A nanobody against the MgtE intracellular domain-containing protein

The target was a protein annotated as containing the intracellular domain of the magnesium transporter MgtE, and the sequence used may be just one domain of it. The site was a helical surface where acidic side chains lay among hydrophobic and neutral polar ones.

Target: MSGRYGNGSDPLAAISTSPEVLATLRLHLRTIEQSADTLQVHLASERAQGFVEALEVLKVLKPAELESLYLIMDDAAQARVTALLL

Starting nanobody: QVQLVESGGGLVRPGGSLRLSCAASGSIVSNMMMGWYRQAPGKQRELVARIFSTGLTSYADSVKGRFTISRDNAKNAVYLQMNSLKPEDTAVYYCNARSLRDALGEYWGQGTQVTVSS

Predicted complex (target, then binder):
Amino acid sequence: MSGRYGNGSDPLAAISTSPEVLATLRLHLRTIEQSADTLQVHLASERAQGFVEALEVLKVLKPAELESLYLIMDDAAQARVTALLL
Amino acid sequence: QVQLVESGGGLVRPGGSLRLSCAASGSIVSNMMMGWYRQAPGKQRELVARIFSTGLTSYADSVKGRFTISRDNAKNAVYLQMNSLKPEDTAVYYCNARSLRDALGEYWGQGTQVTVSS
Repeated sequence: MSGRYGNGSDPLAAISTSPEVLATLRLHLRTIEQSADTLQVHLASERAQGFVEALEVLKVLKPAELESLYLIMDDAAQARVTALLL
Repeated sequence: QVQLVESGGGLVRPGGSLRLSCAASGSIVSNMMMGWYRQAPGKQRELVARIFSTGLTSYADSVKGRFTISRDNAKNAVYLQMNSLKPEDTAVYYCNARSLRDALGEYWGQGTQVTVSS
């Protein structure tokens, strides 16, 4: 199993956008999930937030999709922080 | 489950400042994405500011540079410092908490009125 979306549960499944934007979103998510310490989680989260804010400014996604993306990124960040502290 | 109670709203002149508080009870919100939303009469509710569980923040363009969201995890609270207030900031302000890890997923406060008028 390759993690969060390899077993039929893809957090990005409801996001309708180009393959390039989806690939970039997945890269940001993977970077958060693989962070080595809490500083790197913070930095990866800031970069992911910047990308989602750009999608919002460019009106690439519906407001509900943007809200879901922010929540998905924050959940991944919190999960990684918890894992690093155990 | 989480209960959210907003306070700090009121009447202020243009250019003034207010600090909104959102006290959370029933559960710890430090692992939740928190936000302030507002709704003016006849308008849709809109995001004002978010604070993520990591401490990162995000703001609506209309409030950037004037409003600051913060959290105090020891007090289980979230704040919105509003400076340089304008009449268009007049609205009911709502606190929101969200988490993918909570079965209910989303909580709203009852709102606090902010009125900016000369």

Every structure and outcome here was computed, and none came from a binding experiment. Residues are numbered sequentially along each chain, rather than by an antibody convention.

At the start, the binder's CDR1 loop laid Met33 against target Tyr70 and Leu71, while its framework Tyr37 hydrogen-bonded to target Glu67. CDR2 reached target residues from His42 to Gln78, and CDR3 met Glu67 and the stretch from Leu71 to Ala79. Each step made one or two swaps in the parent sequence, meaning the best design so far, and was judged against it.

Step 1. Changing phenylalanine 52 to tyrosine in CDR2 was predicted to be severely damaging. Phe52 had nestled against target Gln49, Tyr70 and Asp74, but the variant could not be placed reliably. Tyrosine adds only a hydroxyl, so the site may have lacked room or a hydrogen-bond partner for it. The parent was kept.

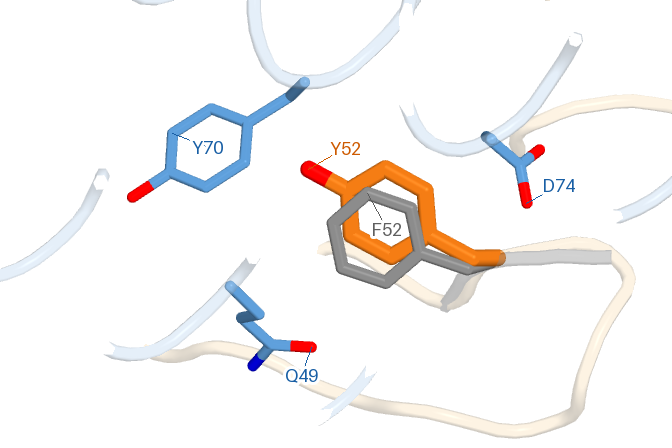
Phenylalanine 52 to tyrosine, overlaid on the earlier pose near target Gln49, Tyr70 and Asp74, with the old side chain gray, the new one orange and target residues blue. Dashes in these pictures mark polar contacts in a single prediction; the discussion ignores those that don't recur across predictions.

Step 2. Swapping threonine 57 to arginine and serine 58 to aspartate, both in CDR2, gave a far poorer predicted binder, which was discarded. The Thr57 backbone had hydrogen-bonded to target Gln49, and Ser58 to target Glu53. No trustworthy pose emerged. Aspartate may have been repelled by Glu53, though the arginine could also have been responsible.

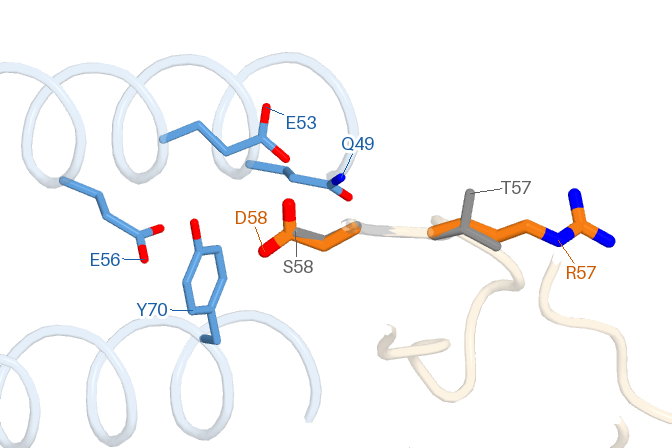
Threonine 57 to arginine and serine 58 to aspartate, overlaid on the earlier pose near target Gln49, Glu53, Glu56 and Tyr70.

Step 3. The CDR2 swap of leucine 56 to glycine was computed to be highly favorable, and it entered the parent sequence. Leu56 had leaned on target His42, Ser45 and Glu46, whereas glycine only grazed Gln49. Binder Arg50 and Lys64 gained salt bridges to target Glu56 and Glu53, respectively, and binder Arg101 settled against Asp75. The Thr57 backbone bond and the bridge from binder Arg98 to target Glu67 were lost. Removing a greasy side chain from a polar patch, or allowing a backbone turn that suits glycine, may have let the loop sit better.

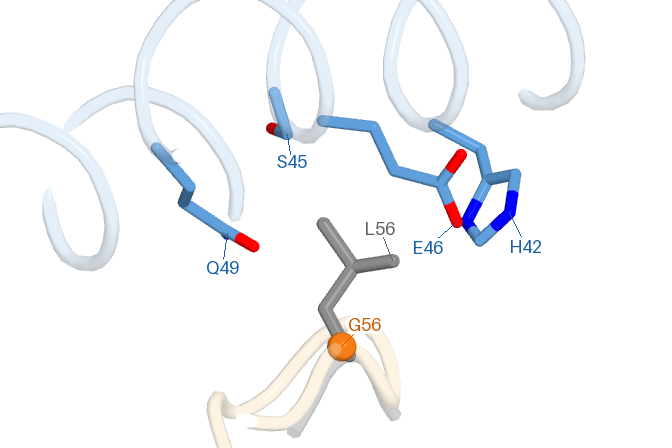
Leucine 56 to glycine, with target His42, Ser45, Glu46 and Gln49.

Step 4. Together, arginine 50 to methionine and threonine 54 to phenylalanine in CDR2 were predicted to destabilize the complex, and neither was kept. Met50 still touched target Tyr70 but could not form arginine's salt bridges to Glu56 and Glu67. Phe54 rested on target Ala77, Gln78 and Val81, where threonine had made only glancing contacts. Binder Arg98 regained its bridge, while Phe52 lost contact with Asp74. The missing charge plausibly outweighed the added packing.

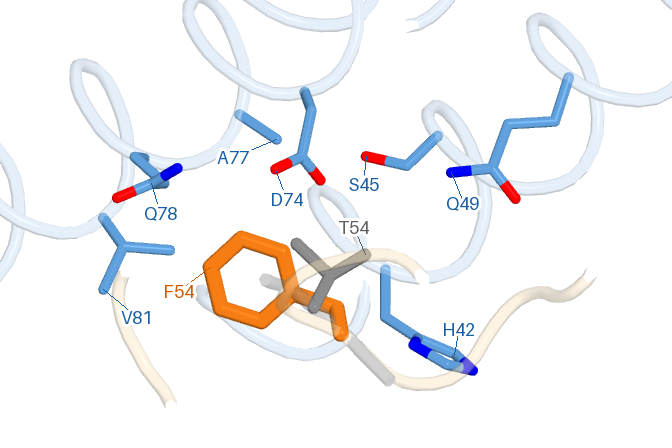
Threonine 54 to phenylalanine, with target residues including Asp74, Ala77, Gln78 and Val81.

Step 5. With serine 58 to arginine in CDR2 and leucine 104 to proline in CDR3, the design was a better predicted binder and became the parent. Ser58 had by now only brushed target Glu53 and Tyr70. The longer Arg58 formed a salt bridge with Glu56 and both hydrogen-bonded to and lay against Tyr70. Binder Thr54 gained contact with His42, although Arg50 left Glu56 and Tyr70, and Lys64 left Glu53. Position 104 had no lasting target contact either way, but an indirect benefit from proline remained possible.

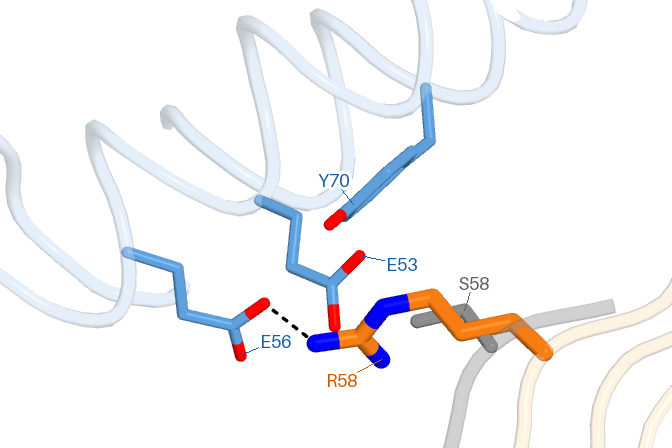
Serine 58 to arginine, with target Glu53, Glu56 and Tyr70.

Step 6. The CDR2 pair serine 53 to threonine and arginine 58 to asparagine was predicted to be tolerated, with essentially no change, so the parent stayed. Thr53 preserved serine's backbone and side-chain hydrogen bonds to target Asp74 and pressed against it, but let go of Gln78. Asn58 scarcely reached Glu53, Glu56 or Tyr70, while binder Arg50 returned to Tyr70. Gains and losses may have cancelled.

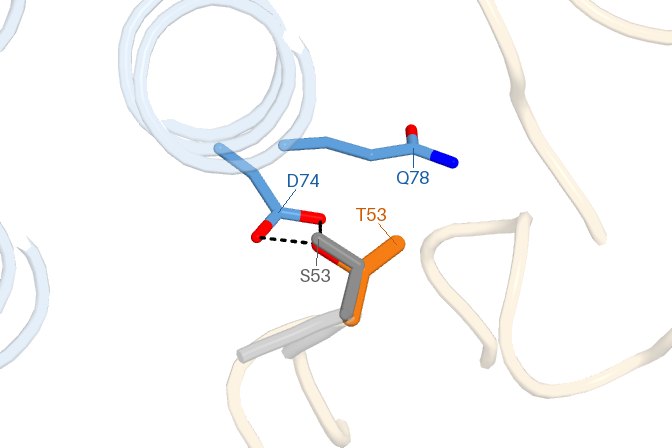
Serine 53 to threonine, with target Asp74 and Gln78.

Step 7. In CDR3, leucine 100 to tyrosine and arginine 101 to lysine were computed to be unfavorable and were dropped. Leu100 had covered target Leu71, Ile72 and Asp75, whereas tyrosine met only Asp75. Lysine kept the positive charge but lost arginine's salt bridge to Asp75. Either the poorer hydrophobic fit or the loss of arginine's broad guanidinium group could have explained the decline.

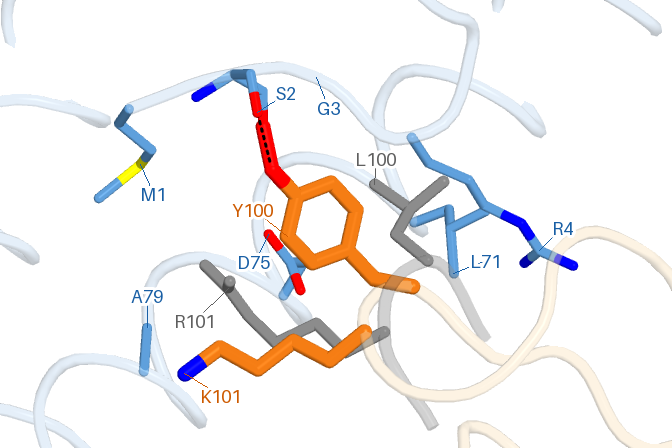
Leucine 100 to tyrosine and arginine 101 to lysine, with target Met1 to Arg4, Leu71, Asp75 and Ala79.

Step 8. Combining arginine 50 to leucine in CDR2 with arginine 101 to asparagine in CDR3 produced a poorer predicted binder, leaving the parent unchanged. Leu50 lost the salt bridge to target Glu67 and only skimmed Tyr70. Asn101 hydrogen-bonded to the backbone and side chain of target Asp75, and the backbone of binder Leu100 bonded to that residue too. These neutral bonds apparently did not make up for the lost charge pairs.

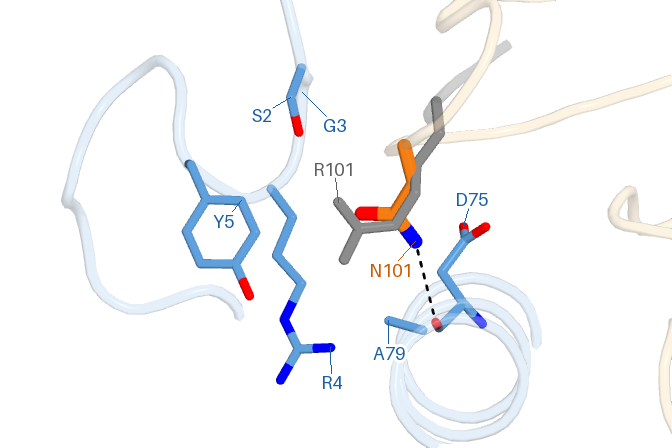
Arginine 101 to asparagine, with target Ser2 to Tyr5, Asp75 and Ala79.

Step 9. Pairing serine 53 to threonine with arginine 58 to glutamine in CDR2 was predicted to be advantageous, and both swaps were carried forward. Thr53 kept the hydrogen bonds to target Asp74 and traded the one to Gln78 for close contact with both residues, while binder Asn31 stopped packing against Gln78. Gln58 gave up the Glu56 bridge but hydrogen-bonded to Glu53 and Tyr70, still lying against the ring. This variant differed from that of step 6 only at position 58, so glutamine outperformed asparagine, probably because its extra methylene brought the amide within reach.

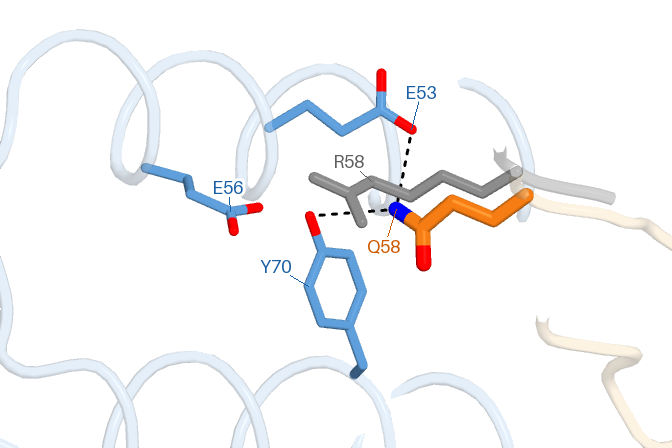
Arginine 58 to glutamine, with target Glu53, Glu56 and Tyr70.

Step 10. A variant with glutamine 58 to asparagine in CDR2 and aspartate 102 to valine in CDR3 was inferior by the score and was set aside. Asn58 still touched target Tyr70, now joined by binder Arg50, but lost the hydrogen bonds to Glu53 and Tyr70. Neither residue at 102 engaged the target steadily. The result again suggested that asparagine was too short.

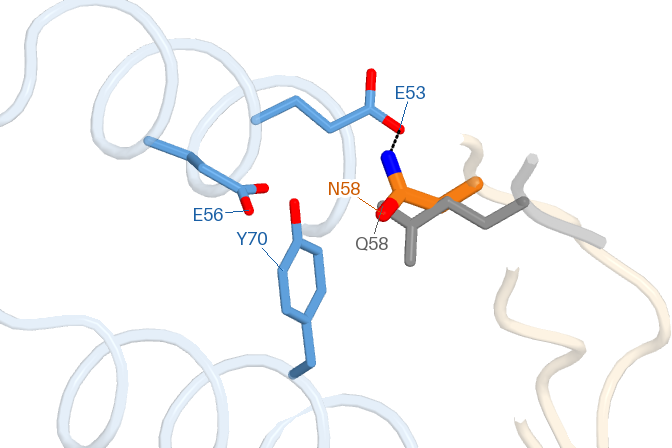
Glutamine 58 to asparagine, with target Glu53, Glu56 and Tyr70.

Step 11. On its own, arginine 50 to aspartate in CDR2 was predicted to destabilize the complex severely, and arginine was retained. Arg50 had formed a salt bridge with target Glu67, and the variant had no dependable pose. Reversing the charge probably turned attraction into repulsion on this acidic surface.

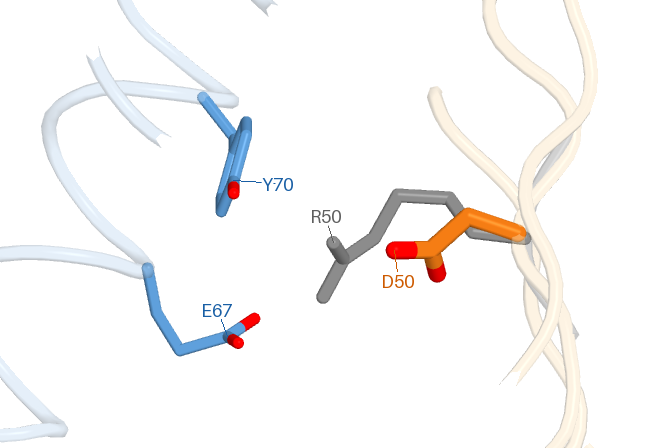
Arginine 50 to aspartate, overlaid on the earlier pose near target Glu67 and Tyr70.

Step 12. Changing asparagine 31 to isoleucine in CDR1 and glutamine 58 to asparagine in CDR2 was computed to be very unfavorable, so the parent stood. Isoleucine could not supply Asn31's hydrogen bond to target Gln78, and Asn58 barely reached Glu53 and Tyr70. The binder shifted, and its Thr53 lost contact with Gln78. The variant of step 6 had carried Asn58 at less cost, which implicated Ile31 in the larger decline.

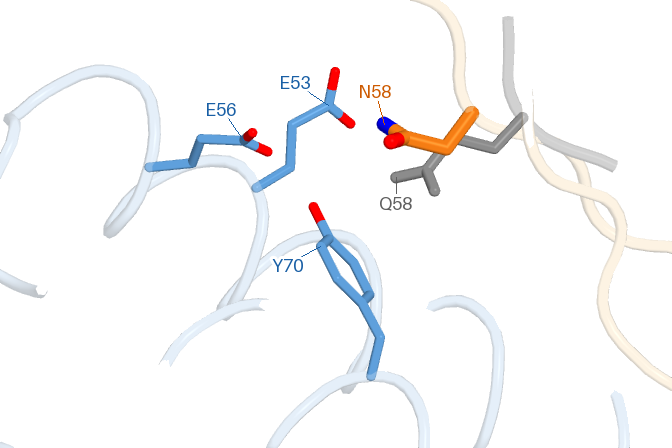
Glutamine 58 to asparagine, with target Glu53, Glu56 and Tyr70.

Step 13. Asparagine 31 to aspartate in CDR1, together with phenylalanine 52 to leucine in CDR2, gave a much poorer predicted binder that was not kept. The nanobody adopted a different pose. Asp31 lost the bond to target Gln78 and found no steady partner, while Leu52 lay on Glu67 and Leu71 instead of Gln49, Tyr70 and Asp74. Either the added negative charge or the missing ring might have dislodged it.

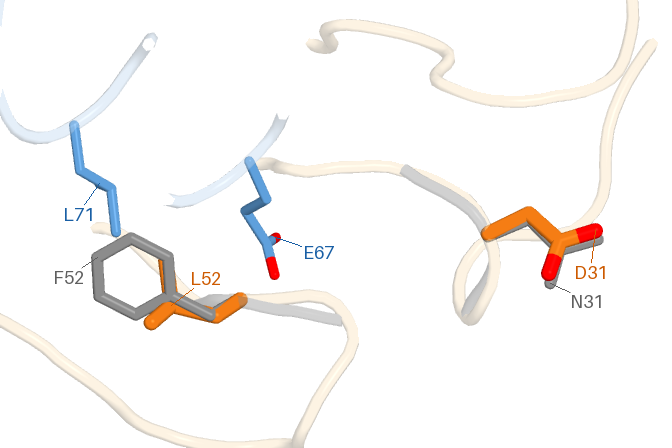
Asparagine 31 to aspartate and phenylalanine 52 to leucine, with the old binder overlaid on the new pose near target Glu67 and Leu71.

Step 14. The swaps isoleucine 28 to serine in CDR1 and glutamine 58 to isoleucine in CDR2 were predicted to be highly damaging and were discarded. The variant's placement was uncertain. Isoleucine had no way to replace Gln58's hydrogen bonds to target Glu53 and Tyr70. Ile28 had made no lasting target contact, though it may have supported its own loop.

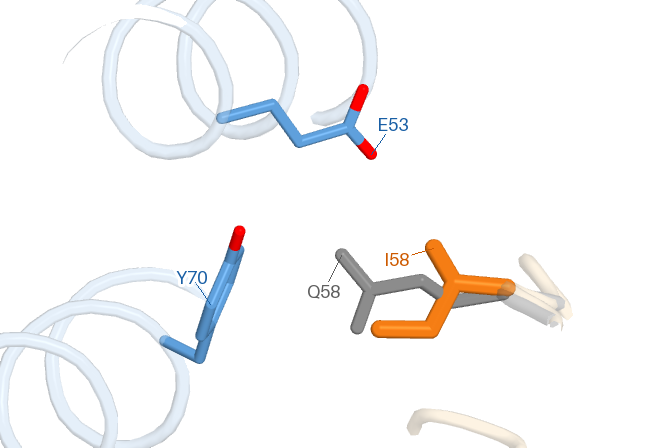
Glutamine 58 to isoleucine, overlaid on the earlier pose near target Glu53 and Tyr70.

Step 15. With asparagine 31 to leucine and methionine 33 to tyrosine, both in CDR1, the design was far inferior by the score, and the parent remained. No convincing pose was found. Leucine lacked the amide that had bonded to target Gln78, and a rigid ring may not have fitted where flexible Met33 had lain against Tyr70 and Leu71.

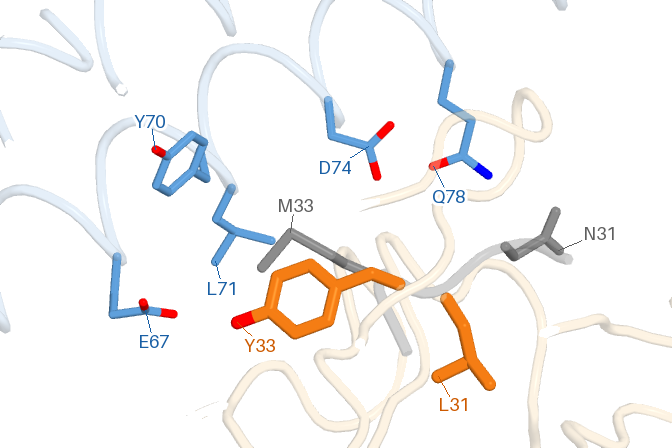
Asparagine 31 to leucine and methionine 33 to tyrosine, overlaid on the earlier pose near target Tyr70, Leu71 and Gln78.

Step 16. Swapping arginine 50 to serine and threonine 53 to serine in CDR2 was computed to be strongly unfavorable, and neither was adopted. The complex could not be modelled reliably. Ser53 had hydrogen-bonded to target Asp74 in earlier parents, so losing Arg50's salt bridge to Glu67 was the likelier cause.

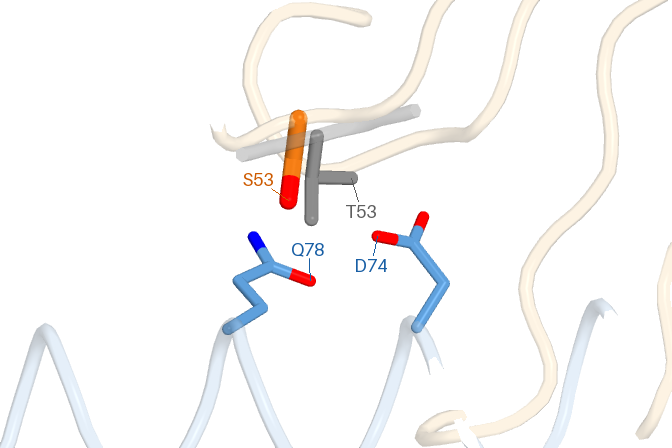
Threonine 53 to serine, overlaid on the earlier pose near target Asp74 and Gln78.

Step 17. Methionine 33 to isoleucine in CDR1 and threonine 53 to glutamine in CDR2 were predicted to destabilize the complex greatly, so the parent was kept. No credible pose remained to inspect. Branched isoleucine may have fitted target Tyr70 and Leu71 less well than methionine, or glutamine may have been too long to reproduce Thr53's close bonding to Asp74.

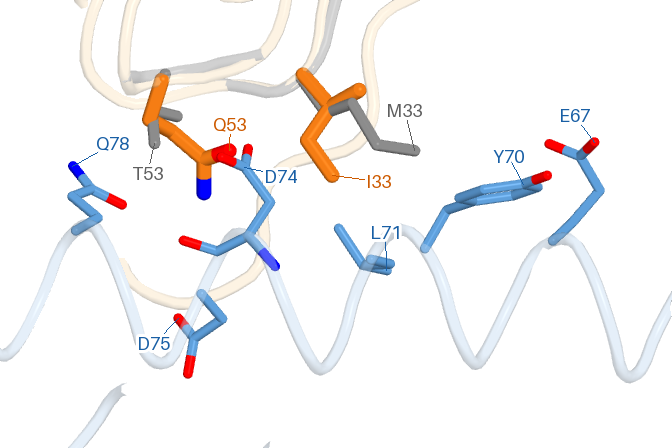
Methionine 33 to isoleucine and threonine 53 to glutamine, overlaid on the earlier pose near target Tyr70, Leu71, Asp74 and Gln78.

The best design overall came from step 9 and differed from the start by Thr53, Gly56, Gln58 and Pro104. It was a far better predicted binder than the starting nanobody, with a confidently modelled interface.

Final nanobody: QVQLVESGGGLVRPGGSLRLSCAASGSIVSNMMMGWYRQAPGKQRELVARIFTTGGTQYADSVKGRFTISRDNAKNAVYLQMNSLKPEDTAVYYCNARSLRDAPGEYWGQGTQVTVSS

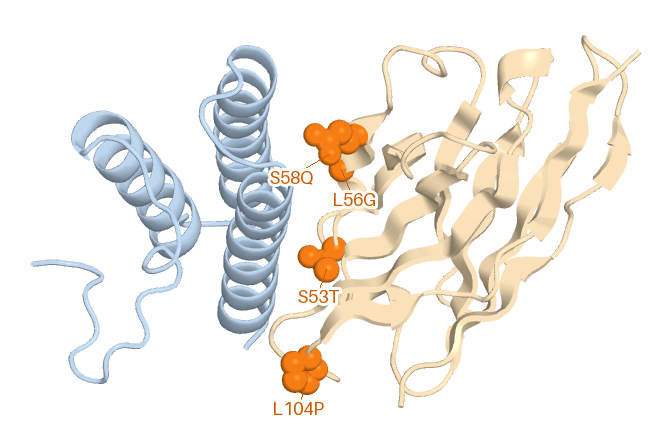
The whole final complex, with the target pale blue, the binder pale orange and the side chains that differ from the start as orange spheres.

The predictions favored a binder that met this target's acidic residues with arginines and its hydrophobic patch with well-fitted nonpolar side chains. In the final model, binder Arg50 and Arg98 paired with target Glu67, supported by Tyr37, and binder Arg101 paired with target Asp75. Binder Met33, Phe52 and Leu100 covered the patch around target Tyr70, Leu71 and Ile72.

Polar positions appeared to need the right reach: binder Asn31 for target Gln78, a small hydroxyl side chain at 53 for Asp74, and glutamine at 58 for Glu53 and Tyr70. At binder position 56, glycine was strongly favored over leucine, despite making less contact.

The clearest things to avoid were aspartate at binder position 50, tyrosine at 52 and asparagine in place of Gln58. Every variant that replaced Asn31, Met33, Arg50, Leu100 or Arg101 was also a poorer predicted binder, although most carried a second swap that may have shared the blame.